The target is a bacterial protein annotated as meiotically up-regulated protein.

Target sequence: MTEPVSGPLFSSIWDEGDIESGTIYVLRSLSNHPFIAEHRELIHKIGVTGGKVETRIANAAHDATYLLADVEVVATYKLAGINRTKLECILHRIFAPAQLDLTIHDRFGHPVRPKEWFLVPLHVIDEAVRRIRDGSITNVAYDPRTASLVCLAQ

Starting binder: GAERIARELAEELRKDHKVEFYADSPDYLFIVVVDPNDPERKVVAIINKEYMERLIALGLGERIKDRLKADILELPEVIRKYQ

The predicted pose of the binder on its target:
């Protein structure tokens, strides 16, 4: 049995992290907050679960991490033999330059700054995931000035 | 092997859904189920070939195919029931 010469982002060797299955989900907010409504098609949450997406979002309207509003699932990525936490981390790194800088006050008046919401078109998120096919997902970052993925220097 | 089982899964899903299948990656297989009303909305299964080959060698190929099918169809709202 030969080892691959160059492995993909996720190891081809069966180990503890690469056996996980799970779901990356992409959400759109249905909030009436003026900024969110203005940019509704561009504001997305990228999250991960090992369970059902419906369970995770059931109470979104009462949870500041979901911007105190109902949400809509616009894409899901079902993973088999891929570490969901590693993939989520890579996606959050790629889109960090577009992280939404918004403070939401919960029903008790406490400020919450949700960290998994990004001002990025859905098709660019999908492009990032498609780059798993050739391994280039590790070599890109999002440029909010052009609304596109750019290659990192190298 | 892994590609045959994944292609079978894609064909089973294609009976009721718009499905794209990609096997051009050296390491991964992609099954894309697209919302016919909004092509940007989708469910994508991303399958590690080596993981699948190992399960096939253990006699679990059909079981994992059935499990993946159920997982994909668990979210029919993304594909069928956008409110």
């Amino acid at each position: 049995m030969t080892e691959p010469v160059s492995g993909p982002l996720f190891s081809s060797i069966w180990d503890e992290g690469d056996i996980e299955s799970g779901t990356i989900y992409v959400l759109r907010s249905l909030s009436n907050h003026p900024f969110i409504a203005e940019h509704r098609e561009l504001i997305h949450k990228i999250g991960v679960t090992g369970g059902k997406v419906e369970t995770r979002i059931a109470n979104a309207a009462h949870d500041a991490t979901y911007l105190l509003a109902d949400v809509e699932v616009v894409a899901t990525y079902k993973l088999a033999g891929i570490n969901r936490t590693k993939l989520e981390c890579i996606l959050h790194r790629i889109f960090a330059p577009a992280q939404l800088d918004l403070t939401i006050h919960d029903r008790f008046g406490h400020p919450v700054r949700p960290k998994e919401w990004f001002l990025v078109p859905l098709h660019v998120i999908d492009e990032a995931v498609r780059r798993i096919r050739d391994g280039s997902i590790t070599n890109v970052a999002y440029d909010p000035r052009t609304a596109s993925l750019v290659c990192l220097a190298q | 092997g892994a590609e045959r089982i994944a292609r079978e899964l894609a064909e089973e899903l294609r009976k009721d859904h718009k499905v794209e299948f990609y096997a051009d990656s050296p390491d991964y297989l992609f099954i894309v189920v697209v919302d016919p009303n909004d092509p940007e909305r989708k469910v994508v299964a991303i399958i590690n070939k080596e993981y699948m080959e190992r399960l096939i060698a253990l006699g679990l190929g059909e079981r994992i195919k059935d499990r993946l099918k159920a997982d994909i169809l668990e979210l029919p709202e993304v594909i069928r029931k956008y409110q």

Every structure and outcome here comes from a computer prediction, and none has been measured in an experiment.

Q: What does F30->I/D71->E do to the starting binder?

A: The variant scores below the starting design, which remains the baseline. On the binder's second strand, F30 rests against target I132 and R133, while the smaller isoleucine reaches only R133. In the third helix, binder position 71 touches target K78 with either acid. The lost hydrophobic contact is a plausible cause, though the substitutions are not tested separately.

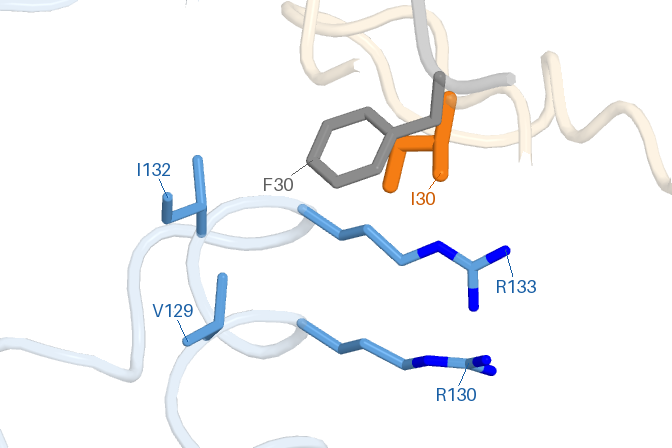
F30->I, with the old side chain in gray, the new one in orange, and target V129, R130, I132 and R133 in blue. Dashes in these pictures mark polar contacts in a single prediction; the discussion ignores those that don't recur across predictions.

Q: How does Y28->F/V44->A fare?

A: The modelled interaction gets stronger, and this variant becomes the baseline. Without its hydroxyl, binder residue 28 on the second strand keeps target I82 and I132 but loses F10. On the third strand, A44 preserves valine's backbone hydrogen bonds to target T76 and K78 and its contact with Y77. Nearby, binder I46 gains target I132. Phenylalanine may suit the two nonpolar isoleucines better, but either substitution could be responsible.

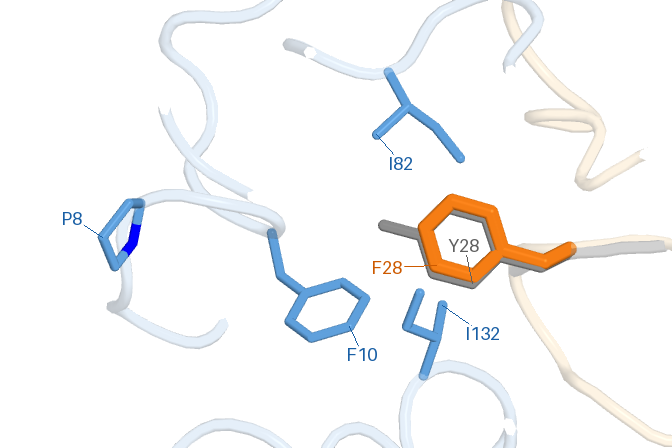
Y28->F beside target P8, F10, I82 and I132.

Q: What about Y22->L, on the binder's first strand?

A: It is predicted to be tolerated, scoring about level, and is not kept. Leucine lies against target R133 as tyrosine does, suggesting that this contact needs no aromatic ring.

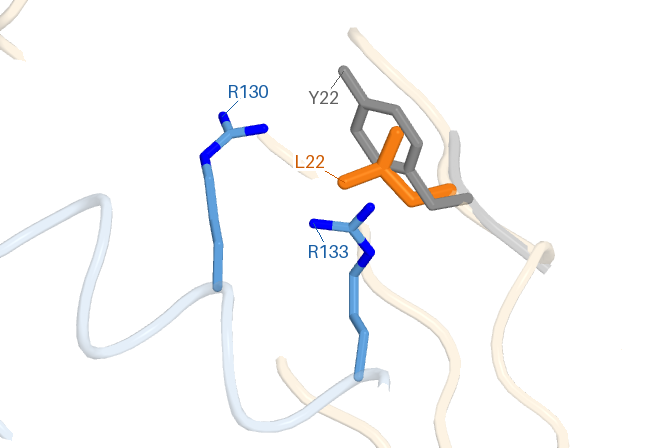
Y22->L with target R130 and R133.

Q: What happens with F28->M/I46->V?

A: The variant scores far below the baseline. Binder M28 trades target I82 and I132 for R133. On the third strand, V46 keeps its backbone hydrogen bonds but no longer reaches target Y77 or I132, and the binder shifts position. Together, the substitutions appear to loosen a hydrophobic cluster.

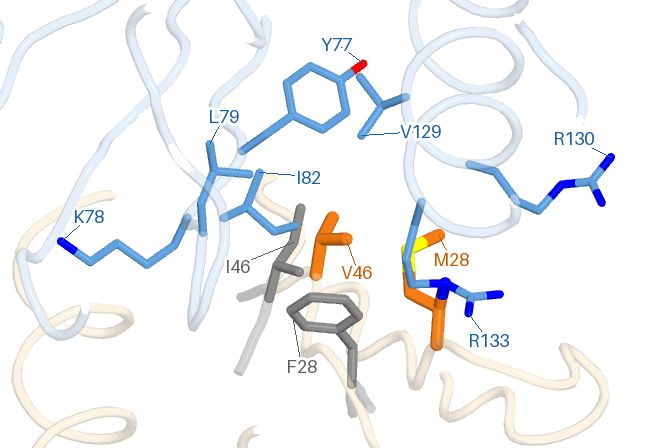
F28->M and I46->V among target residues including Y77, L79, I82 and R133.

Q: How does R41->K/Y51->G compare?

A: It is predicted to be very damaging. In a binder loop, K41 retains the salt bridge to target E72 and touches V74, but lacks arginine's hydrogen bond to the V73 backbone. In the second helix, glycine removes the ring that covers target I19, A80 and G81. Glycine also tends to destabilize helices, so several costs may add up.

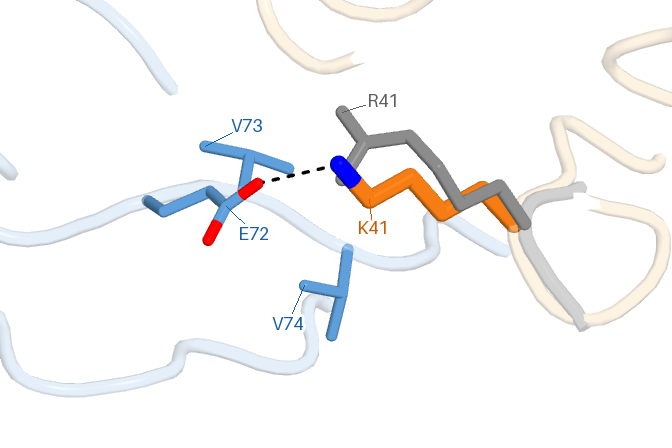
R41->K next to target E72, V73 and V74.

Q: What is the effect of K18->E, in a binder loop?

A: The modelled interaction gets much weaker. Neither residue has a consistent contact with the target, so direct contacts do not explain this. The charge reversal may act indirectly, since binder R41 and E74 lose hydrogen bonds to the target backbone.

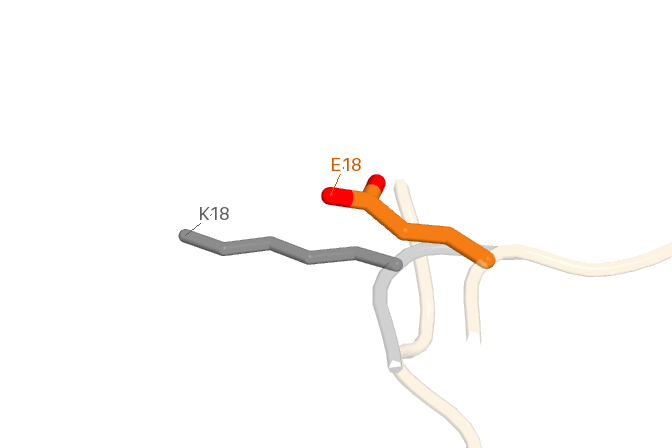
K18->E, with no target residue near enough to show.

Q: And R54->H, in the binder's second helix?

A: The score is essentially unchanged, and the baseline keeps arginine. A salt bridge to target E16 gives way to contact between histidine and target W14. Either the new contact compensates or the bridge contributes little.

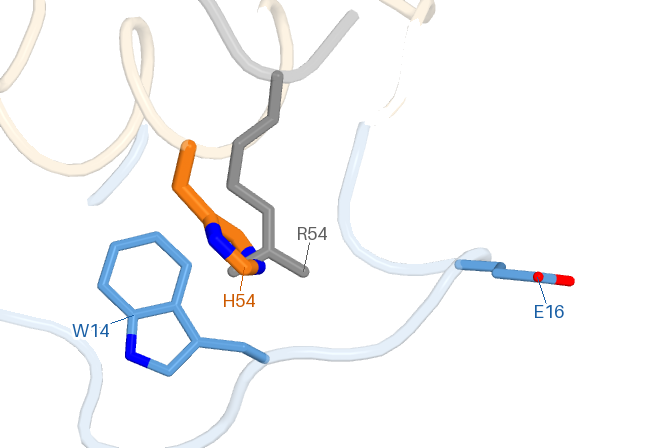
R54->H with target W14 and E16.

Q: Where does S25->K land?

A: Far below the baseline. Binder S25, in a loop, touches target R133 and forms a hydrogen bond with its backbone. Lysine keeps the contact but loses the bond, and it brings a positive charge near the arginine. A small polar side chain seems the better fit.

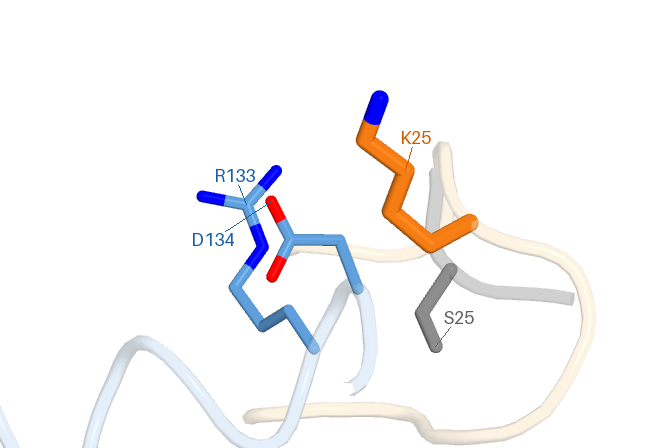
S25->K near target R133 and D134.

Q: What comes of E20->A/L75->F?

A: The pair is expected to hurt considerably. Binder position 20, on the first strand, has no stable target contact before or after. In the third helix, L75 nestles against target V53 and V73, and phenylalanine loses both, perhaps because its ring fits poorly. Binder Y22 and D24 also lose interactions with target R133, so the cost may not come from position 75 alone.

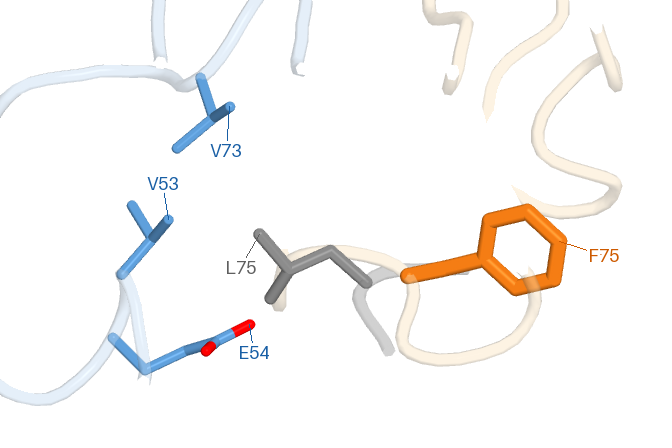
L75->F with target V53, E54 and V73.

Q: How does A45->E/R54->K score?

A: It is far inferior to the baseline. On the binder's third strand, E45 makes fuller contact with target K78 than alanine does, while K54 loses the salt bridge to target E16 and only grazes W14. Histidine gives up the same bridge without penalty, so that loss alone is an unconvincing explanation.

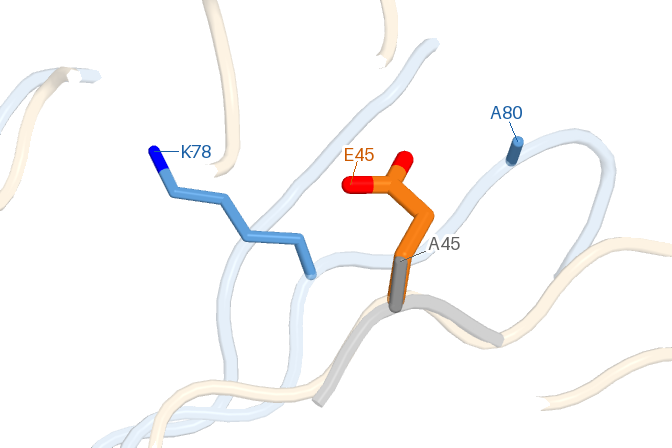
A45->E beside target K78 and A80.

Q: What does V78->A do in the binder's third helix?

A: The modelled interaction gets weaker. Valine leans on target V73, which alanine appears too short to reach. Binder L75 also loses target V53, suggesting that these neighboring hydrophobic contacts support each other.

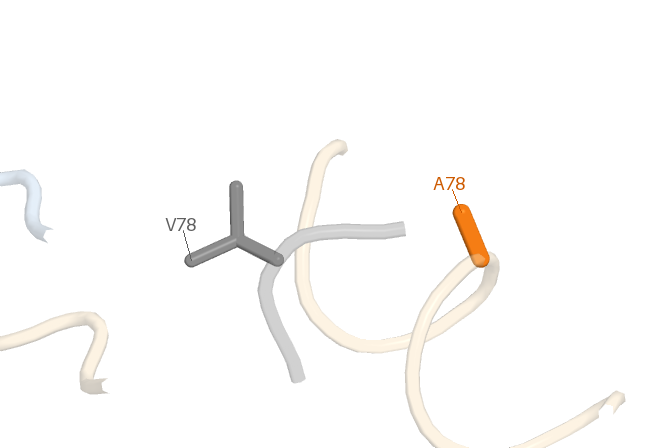
V78->A, with the old binder overlaid on the new pose and no target residue close enough to draw.

Q: What if F30->I/R54->K are combined?

A: The combination is predicted to be highly damaging. Binder I30 again misses target I132, and K54 gives up the bridge to target E16 with no lasting contact in exchange. Both substitutions also occur in earlier low-scoring pairs, but never alone, so their shares of the penalty are unknown.

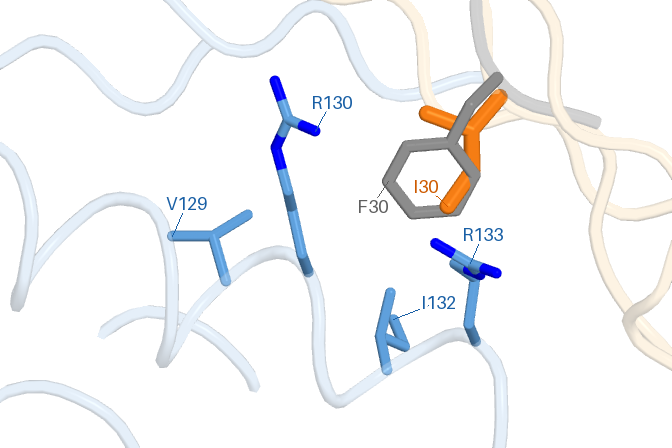
F30->I facing target V129, R130, I132 and R133.

Q: How does the binder's third strand respond to V43->Y/N48->Y?

A: The variant scores far below the baseline. Position 43 only brushes the target in either form. Y48 keeps the backbone pairing with target A80 and gains F10, but loses asparagine's hydrogen bond to the G81 backbone. The binder also moves, possibly to accommodate the added bulk.

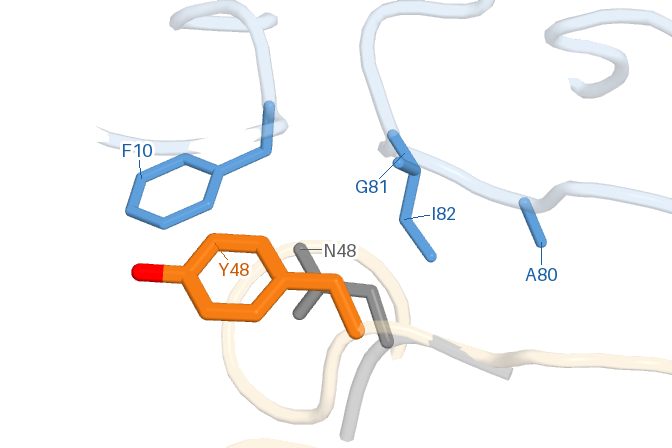
N48->Y among target F10, A80, G81 and I82.

Q: What follows from P76->V, in the binder's third helix?

A: It is superior by the score and becomes the baseline. Neither side chain consistently touches the target, but the binder settles differently. Its L68 now meets target K78, its D71 swaps a backbone hydrogen bond for a salt bridge with that lysine, and its R41 gains target V74, while some other contacts disappear. Proline disrupts helical hydrogen bonding, so replacing it may let the helix sit more favorably.

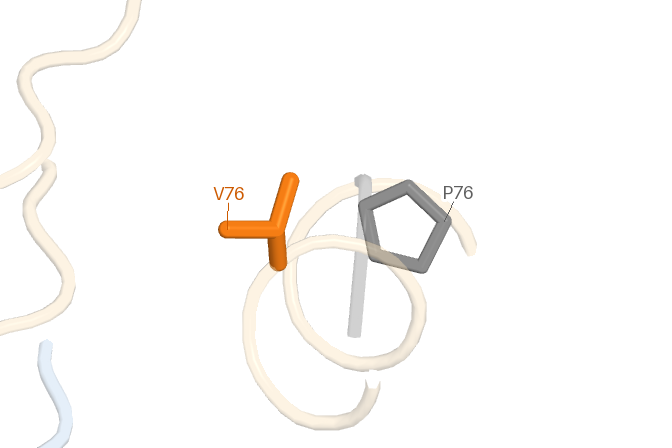
P76->V, with no target residue within drawing distance.

Q: How does Y22->D/I47->H turn out?

A: It is expected to hurt. Binder D22 replaces tyrosine's packing against target R133 with a salt bridge, and H47 on the third strand touches target A80 as isoleucine does. Farther away, binder L75 loses target V53, and binder Y82 loses its hydrogen bond to target E54. The local contacts offer no clear explanation.

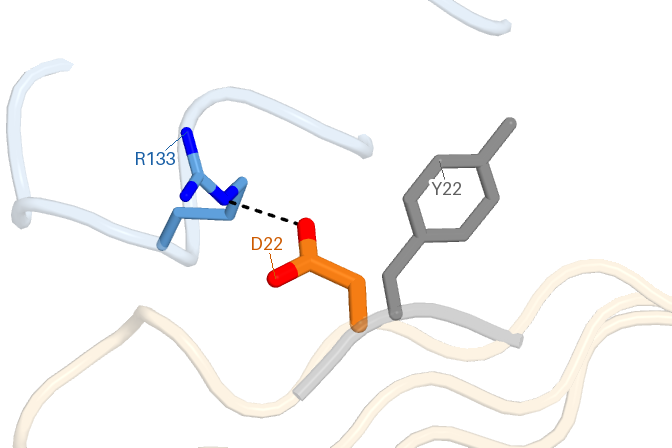
Y22->D beside target R133.

Q: What is the result of F30->G/Y82->V?

A: It scores below the baseline. Binder F30 now spans target R130, I132 and R133, whereas glycine only skims R133. Near the binder's C terminus, Y82 lies against target E54, I57 and V73, with hydrogen bonds to E54 and the V73 backbone. Valine keeps none of these. Losing either ring could account for the drop.

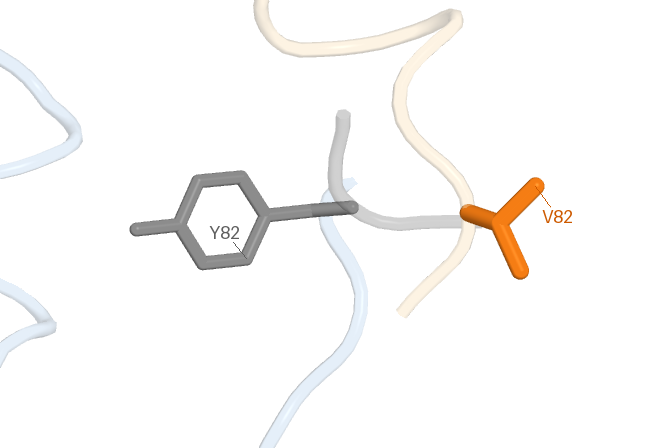
Y82->V with target E54, I57 and V73 nearby omitted.

The best design carries Y28->F/V44->A/P76->V and scores far above the start, with a confidently predicted interface.

Final sequence: GAERIARELAEELRKDHKVEFYADSPDFLFIVVVDPNDPERKVAAIINKEYMERLIALGLGERIKDRLKADILELVEVIRKYQ

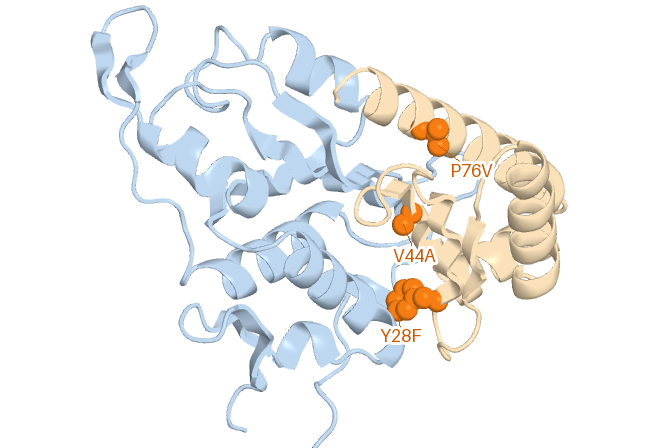
The whole final complex, with the target in pale blue, the binder in pale orange and the side chains that differ from the start as orange spheres.

The predictions favor a binder whose third strand pairs with target residues V74 to A80 through the backbones of K42, A44, I46 and N48. Alanine suffices at binder position 44. Larger hydrophobic side chains appear preferable at F28, F30 and I46, which together cover target Y77, L79, I82 and I132. Binder Y51 lays a ring over target I19, A80 and G81, while binder L75, V78 and Y82 cover the patch around target V53 and V73, with valine preferred to proline at binder position 76.

Around these patches, the predictions favor compact polar residues at binder S25 and N48 to hydrogen-bond with the target backbone. Binder R41, K42, D71, E74 and K81 supply opposite charges for target E72, D126, K78, K52 and E54, respectively. The clearest things to avoid in the binder are lysine at 25, alanine at 78 and glutamate at 18. Paired substitutions also argue, less directly, against trimming the large hydrophobic side chains or putting bulky rings at 48 and 75.